# Side-chain swaps in an antibody Fv against a DUF1858 protein

The target is a DUF1858 domain-containing protein from Fervidobacteriaceae.

Target sequence: MSGNVYINENTSFEKIAEYFPYLIQPLLEKGIKVIVCGDVKWGTIGEEIEKMGLKKEDILKELNEIAQKNGGPVRSLKLDL

Starting Fv, with heavy (H:) and light (L:) chains each numbered sequentially: VH: QVQLQESGPGLVKPSETLSLTCTVSGFSIGDDDWHWVRQAPGKGLEWLGVIFDDGDTSYNTPFTSRLTISVDTSKNQFSLKLSSVTAADTAVYYCARSRIGGIDHWGQGTLVTVSS VL: EIVLTQSPDFQSVTPKEKVTITCRASQSVDILVHWYQQKPDQSPKLLIKHNYTLDSGIPSRFSGSGSGTDFTLTINSLEAEDAATYYCQQAIRYPWTFGQGTKLEIK

A model of the two together, with the target as the first chain:
Amino acid sequence: MSGNVYINENTSFEKIAEYFPYLIQPLLEKGIKVIVCGDVKWGTIGEEIEKMGLKKEDILKELNEIAQKNGGPVRSLKLDL
Amino acid sequence: QVQLQESGPGLVKPSETLSLTCTVSGFSIGDDDWHWVRQAPGKGLEWLGVIFDDGDTSYNTPFTSRLTISVDTSKNQFSLKLSSVTAADTAVYYCARSRIGGIDHWGQGTLVTVSS
Amino acid sequence: EIVLTQSPDFQSVTPKEKVTITCRASQSVDILVHWYQQKPDQSPKLLIKHNYTLDSGIPSRFSGSGSGTDFTLTINSLEAEDAATYYCQQAIRYPWTFGQGTKLEIK
């Protein structure tokens, strides 16, 4: 299968929670909380990766591999998202 | 304060279409996800489907050929149509709202009986 | 489809006792489990979201635990008003699914 890029540094946590909820636990295992106190975290995945001092390219590659294995978004992704 | 109220016929004949409307008050329908859930008498909850804030839908597998959920934003309503009903479709039907934190608002439910 | 299996189906309980209800998923649902309470002739009511977070107004005697496939709802000191049917629900994938329910009655 071709390697689609589902997640980039500008992907919001809201988009992750809505379209890629299977990423929530892998991110938590890396110390990145998508949901905090019952609410979605503000901001983008790229900002959080940088804030934590992690390697952006490595993390995004891993997230996209997980998304590919899970069949991409769990609901239809619109162009204006 | 958000309130949801189901309306529609309580009796539907077999093979016909069950049609319900949920009227939402206290909040605009356009920003959330809107669900239909049913409960057969004495049974558990069964998720039927959702219409998202962008108009996309997702239906539970047994209902994909029979179920339509739609929104009328001008009336602040969403609706359910379930075609080709049988006695197995007799249930209390709930409309409901969700955000990322689960289904946090439920209508009072309306019993629909499928009988000759 | 993700199947949620609750245990027990029914439990007769005494006030002030600790009550546990389990929910097992057929595949991992991470922490994306919600719990609902339904009293007789009433609509369901959200109790716990994302397994750990009490919804607004829910008493602290309710708590959720677990992750992945095994989840537990705990009522630390049962009150008479807690007699109801309880449902777990997964929100990781569509279609969303509920457990079959656990009915608690007061002994």

Every structure and binding outcome described here is a computed prediction, not a measurement.

## H:Asp56Tyr and L:Leu32Trp

The first mutant changes H:aspartate 56 to tyrosine and L:leucine 32 to tryptophan, and comes out far behind the starting design in the prediction. H:Asp56, in CDR-H2, hydrogen-bonds to the target's Ser76 (target residues carry no prefix), while L:Leu32, in CDR-L1, rests against Pro21 and Ile24. The mutant cannot be placed reliably on the target. Either large ring may crowd its site, but their effects cannot be separated.

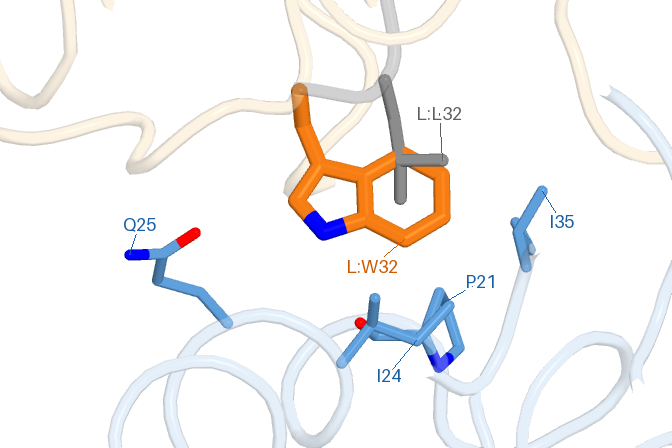
L:Leu32Trp, with the old side chain gray, the new one orange, and target residues Pro21, Ile24, Gln25 and Ile35 blue. In every panel, a dashed line is a polar contact in that particular model; some don't hold up in repeat predictions, and the text doesn't count them.

## L:Arg93Leu

Swapping L:arginine 93 to leucine gives a mutant that badly underperforms the starting design in silico. The CDR-L3 arginine hydrogen-bonds to the backbone of Asn70. A leucine side chain cannot donate that bond, which may be why no dependable binding mode emerges.

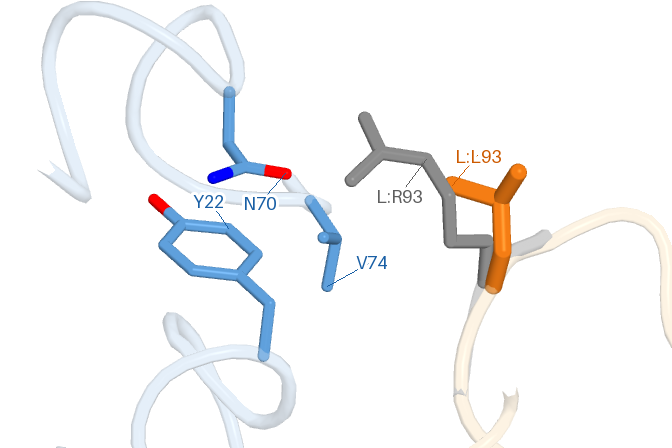
L:Arg93Leu laid onto the earlier design's pose, beside target Tyr22, Asn70 and Val74.

## H:Asp54Trp and L:His50Thr

Changing H:aspartate 54 to tryptophan and L:histidine 50 to threonine puts the design far behind in the prediction. H:Asp54 in CDR-H2 forms a salt bridge with Arg75 and lies against Lys78, and L:His50 in CDR-L2 touches Ile35. The mutant's placement is uncertain. Removing an acid from a basic patch is a plausible cause, as is shrinking the side chain beside Ile35.

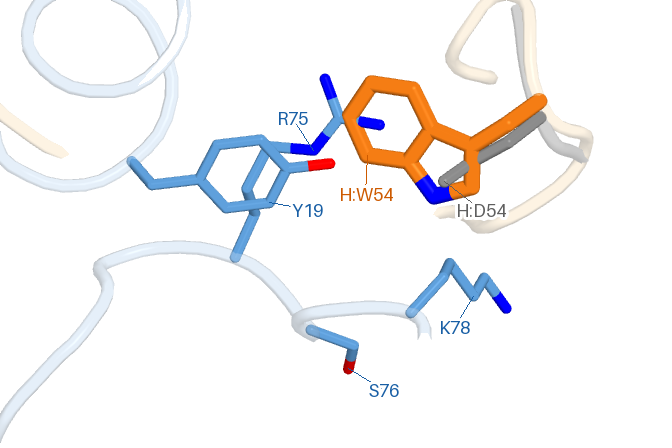
H:Asp54Trp superimposed on the earlier design's pose, with target Tyr19, Arg75, Ser76 and Lys78.

## H:Asp56Gln and L:Arg93Leu

This mutant combines H:aspartate 56 to glutamine with L:arginine 93 to leucine, and underperforms the starting design in silico. The residues that hydrogen-bond to Ser76 and Asn70 are both replaced, and the modelled complex is too uncertain to show new contacts. The setback is milder than with L:Leu93 alone, for reasons the contacts do not reveal.

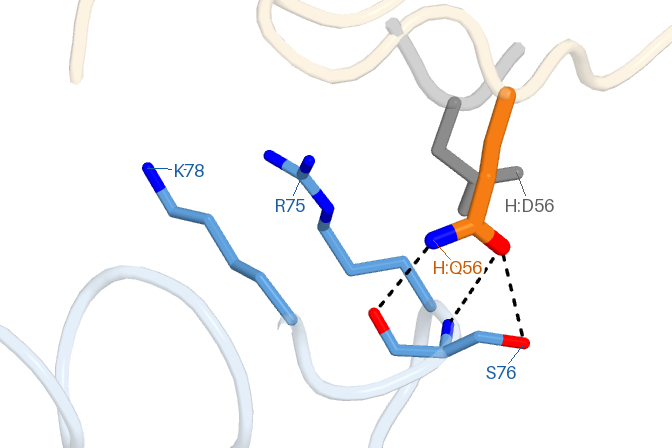
H:Asp56Gln near target Arg75, Ser76 and Lys78.

## H:Phe52Ala

Trimming H:phenylalanine 52 to alanine leaves the mutant far behind in the prediction, so the starting Fv remains the best design so far. The CDR-H2 ring lies against Arg75, and without it the Fv has no well-defined position. Aromatic faces pair well with arginine's flat, charged end, a role that a methyl group probably cannot fill.

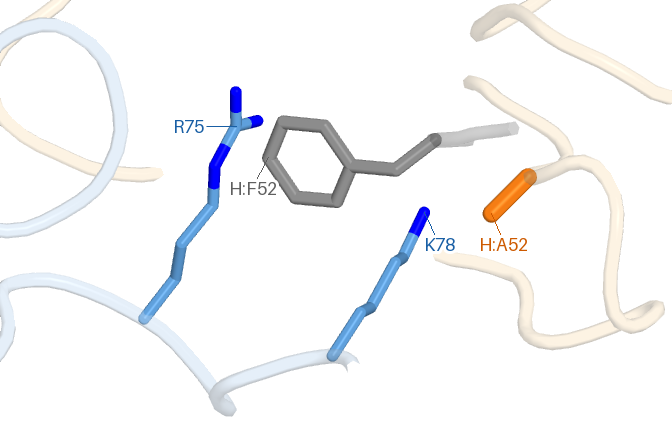
H:Phe52Ala with target Arg75 and Lys78.

## L:Asp30Gln and L:Leu32Met

Two CDR-L1 swaps, L:aspartate 30 to glutamine and L:leucine 32 to methionine, together outperform the starting design in silico, and both are carried forward. Where L:Asp30 touches only Gln25, L:Gln30 also lies against Tyr22 and hydrogen-bonds to its backbone. L:Met32 keeps leucine's contact with Ile24 but not with Pro21. Glutamine's longer reach and hydrogen-donating amide could explain the gain, although this mutant does not isolate that swap.

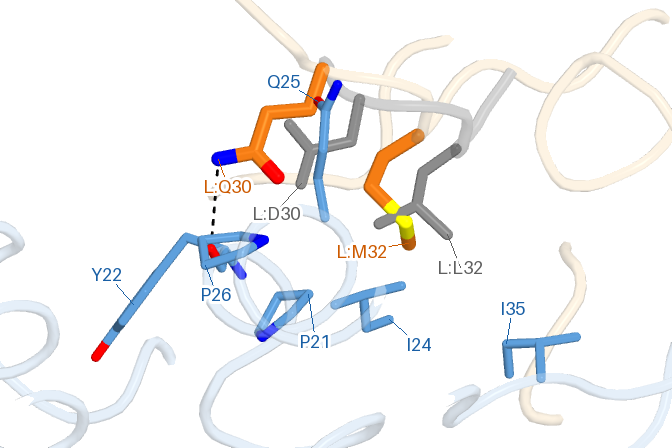
L:Asp30Gln and L:Leu32Met among target residues including Pro21, Tyr22, Ile24 and Gln25.

## L:Ile92Leu

With L:isoleucine 92 changed to leucine, the mutant comes out ahead in the prediction and becomes the best design so far. In the preceding design this CDR-L3 residue touches only Tyr22, whereas leucine meets Pro21 too. Moving the branch point outward seems to suit these neighboring rings, even though L:Met32 loses touch with Ile24.

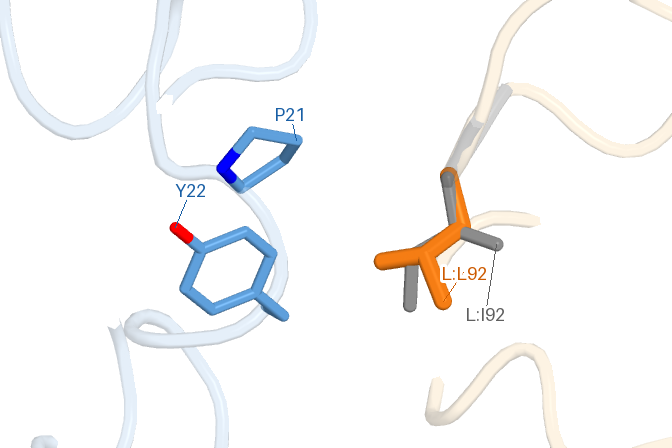
L:Ile92Leu beside target Pro21 and Tyr22.

## H:Phe52Asn, L:Leu92Val and L:Tyr94Trp

A mutant taking H:phenylalanine 52 to asparagine, L:leucine 92 to valine and L:tyrosine 94 to tryptophan falls far behind the best design so far in the prediction. The outgoing residues cover Arg75, the Pro21–Tyr22 pair and Val74, respectively, and no trustworthy arrangement replaces those contacts. The result fits a need for the ring at H:52, as alanine suggests, but either CDR-L3 swap could also contribute.

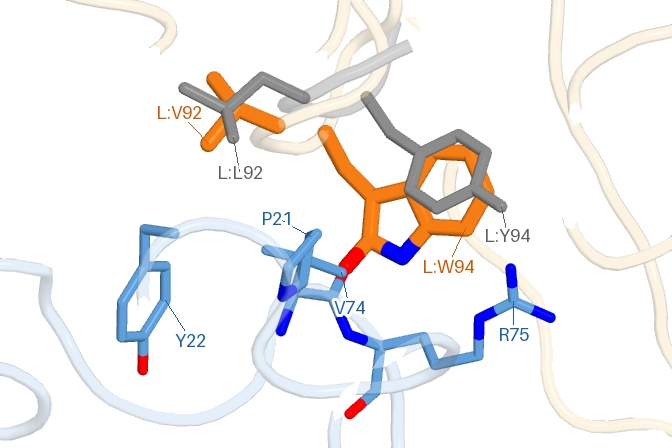
L:Leu92Val and L:Tyr94Trp with target Pro21, Tyr22, Val74 and Arg75.

## L:Tyr94His

On its own, the swap of L:tyrosine 94 to histidine underperforms by a wide margin in silico. Tyrosine sits against Val74, while the histidine mutant has no reliable placement. A smaller, more polar ring is probably a poorer partner for that nonpolar side chain.

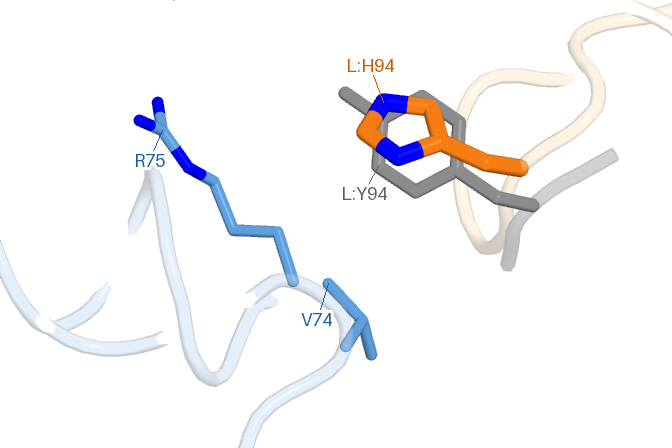
L:Tyr94His near target Val74 and Arg75.

## H:Asp56Pro, H:Ser58Asp and L:Asp55Glu

Changing H:aspartate 56 to proline, H:serine 58 to aspartate and L:aspartate 55 to glutamate brings the mutant out far ahead in the prediction. All three swaps join the best design so far.

H:Pro56 trades aspartate's hydrogen bond to Ser76 for contact along Ser76, Leu77 and Lys78. H:Ser58 has no lasting contact, but H:Asp58 hydrogen-bonds to both the backbone and side chain of Ser76. Between them, H:Thr57 gains a backbone hydrogen bond to the same serine. In CDR-L2, L:55 makes no steady contact before or after, while L:Thr53 regains its starting contact with Gly38.

There are apparent costs: H:Asp53 loses its salt bridge to Arg75, and H:Asp33 comes near the similarly charged Glu18. A closer fit between CDR-H2 and the target loop probably outweighs them, though no single swap can be credited.

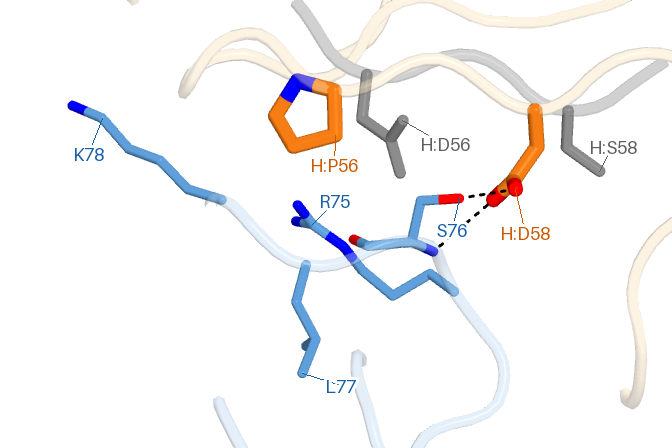
H:Asp56Pro and H:Ser58Asp along target Arg75, Ser76, Leu77 and Lys78.

## H:Gly102Asn and L:Val33Leu

Swapping H:glycine 102 to asparagine and L:valine 33 to leucine leaves the prediction about level, and neither is kept. These CDR-H3 and CDR-L1 positions have no persistent target contact in either form. H:Ile100 exchanges Ala17 for Ile35 and L:Thr53 leaves Gly38, with little apparent net effect.

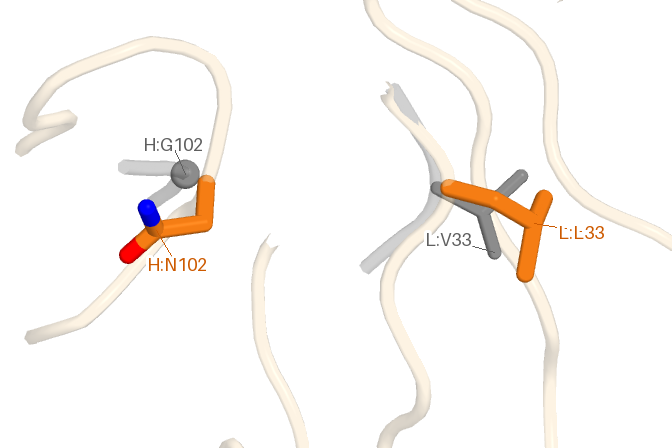
H:Gly102Asn and L:Val33Leu, with no target residue close enough to draw.

## H:Ile29Val and H:Asp32Asn

The mutant carrying H:isoleucine 29 to valine and H:aspartate 32 to asparagine roughly matches the best design so far in silico and is not carried forward. Neither CDR-H1 position steadily engages the target before or after, which probably explains the tolerance.

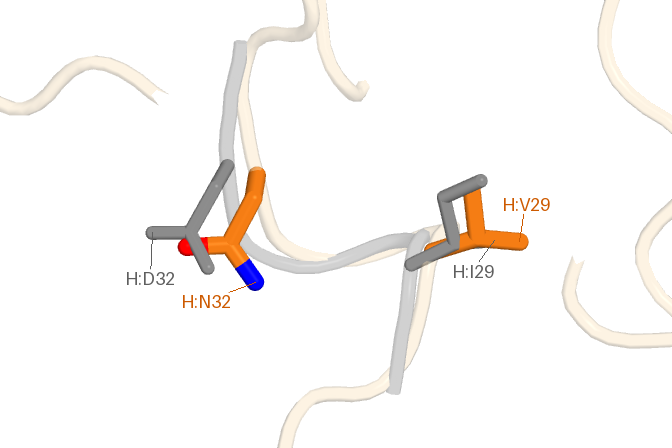
H:Ile29Val and H:Asp32Asn, with no target residue within drawing range.

## H:Asp53Trp, H:Pro56Trp and L:Ile31Ser

Taking H:aspartate 53 to tryptophan, H:proline 56 to tryptophan and L:isoleucine 31 to serine sends the design far behind in the prediction. The Fv adopts a different pose. H:Asp53 sits near Glu18, whereas H:Trp53 meets Lys15, Tyr19, Phe20 and Pro73. H:Trp56 touches Arg75 instead of the Ser76–Lys78 stretch, and L:Ser31 in CDR-L1 loses isoleucine's glancing contact with Ile24 and Gln25. The bulky rings may find their new partners at the expense of the overall fit.

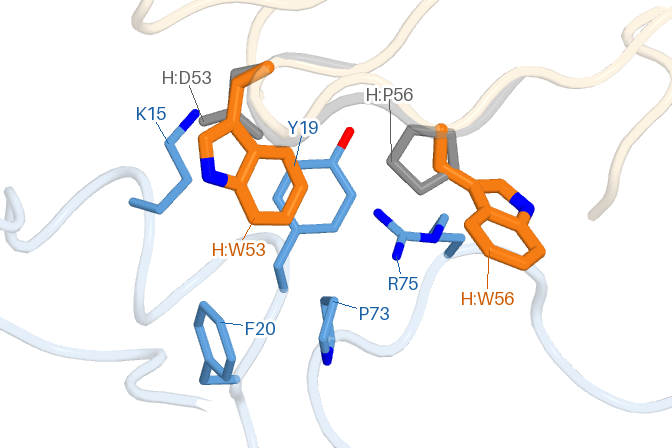
H:Asp53Trp and H:Pro56Trp, with the old binder laid onto the new pose, near target Lys15, Tyr19, Phe20, Pro73 and Arg75.

## H:Asp54Glu, H:Ile100Phe and L:Thr53Gln

This mutant changes H:aspartate 54 to glutamate, H:isoleucine 100 to phenylalanine and L:threonine 53 to glutamine, and greatly underperforms in silico. H:Glu54 hydrogen-bonds to Tyr19 in place of aspartate's contacts with Arg75 and Lys78. In CDR-H3, H:Phe100 retains Glu14 and Val40 but loses Ala17. L:Gln53 turns a simple contact with Gly38 into a hydrogen bond to its backbone, which L:Lys49 also bonds to.

Elsewhere, H:Asp33 and H:Asp53 leave Glu18 to form salt bridges with Arg75, and H:Pro56 loses Leu77. Several of these changes look favorable, so the contacts do not readily explain so large a drop.

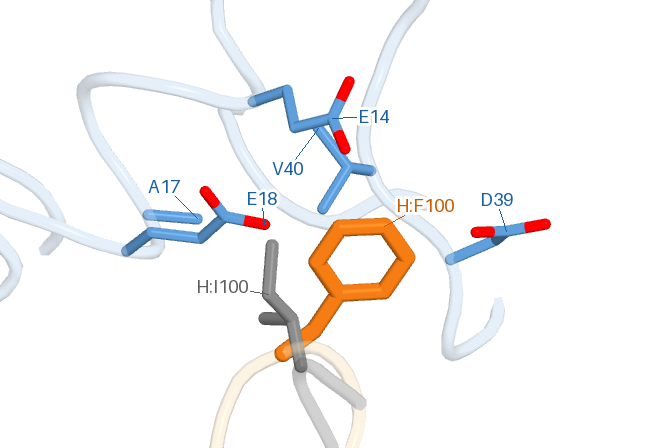
H:Ile100Phe among target Glu14, Ala17, Glu18, Asp39 and Val40.

## L:Gln30His

The swap of L:glutamine 30 to histidine comes out behind in the prediction and is not kept. Histidine still rests against Tyr22 and Gln25 but lacks the hydrogen bond to the Tyr22 backbone, suggesting that this bond is part of glutamine's value.

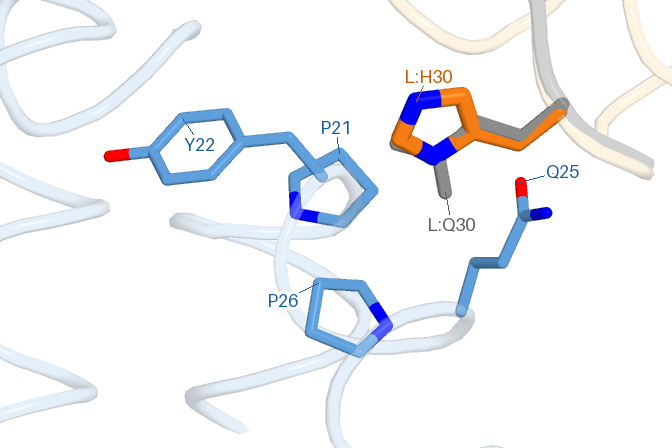
L:Gln30His beside target Pro21, Tyr22, Gln25 and Pro26.

## The resulting design

The best design overall carries H:Pro56, H:Asp58, L:Gln30, L:Met32, L:Glu55 and L:Leu92. It far outperforms the starting Fv in silico, and its interface is predicted with confidence.

Final sequence: VH: QVQLQESGPGLVKPSETLSLTCTVSGFSIGDDDWHWVRQAPGKGLEWLGVIFDDGPTDYNTPFTSRLTISVDTSKNQFSLKLSSVTAADTAVYYCARSRIGGIDHWGQGTLVTVSS VL: EIVLTQSPDFQSVTPKEKVTITCRASQSVQIMVHWYQQKPDQSPKLLIKHNYTLESGIPSRFSGSGSGTDFTLTINSLEAEDAATYYCQQALRYPWTFGQGTKLEIK

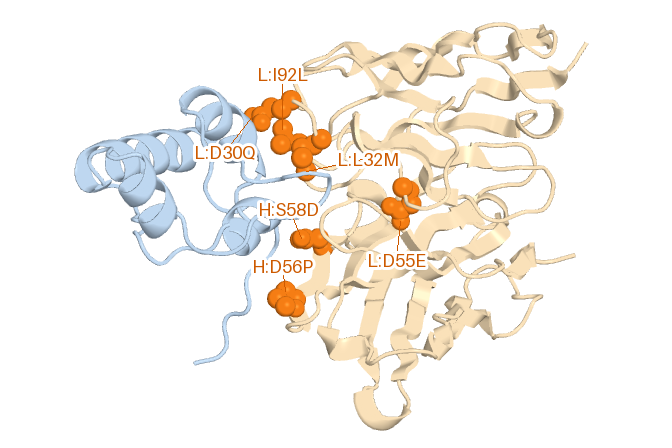
The whole final complex, with the target pale blue, the binder pale orange and the side chains that differ from the start as orange spheres.

## What this target wants from a binder

Along the target loop from Val74 to Lys78, the predictions favor phenylalanine at H:52 against Arg75 and tyrosine at L:94 against Val74. They also favor a short acid at H:54 beside Arg75, proline at H:56 along the loop, and a hydrogen-bond acceptor at H:58 for Ser76, although these preferences rest on combined swaps.

On the helical surface, the favored residues are leucine at L:92 over Pro21 and Tyr22, glutamine at L:30 reaching the Tyr22 backbone, and arginine at L:93 bonding to Asn70.

The predictions argue against shrinking the contacting aromatics or making L:93 nonpolar. Every mutant that introduces tryptophan falls far behind, though always alongside other swaps. The mutants altered only at noncontacting positions offer no predicted gain, and extra salt bridges do not guarantee one.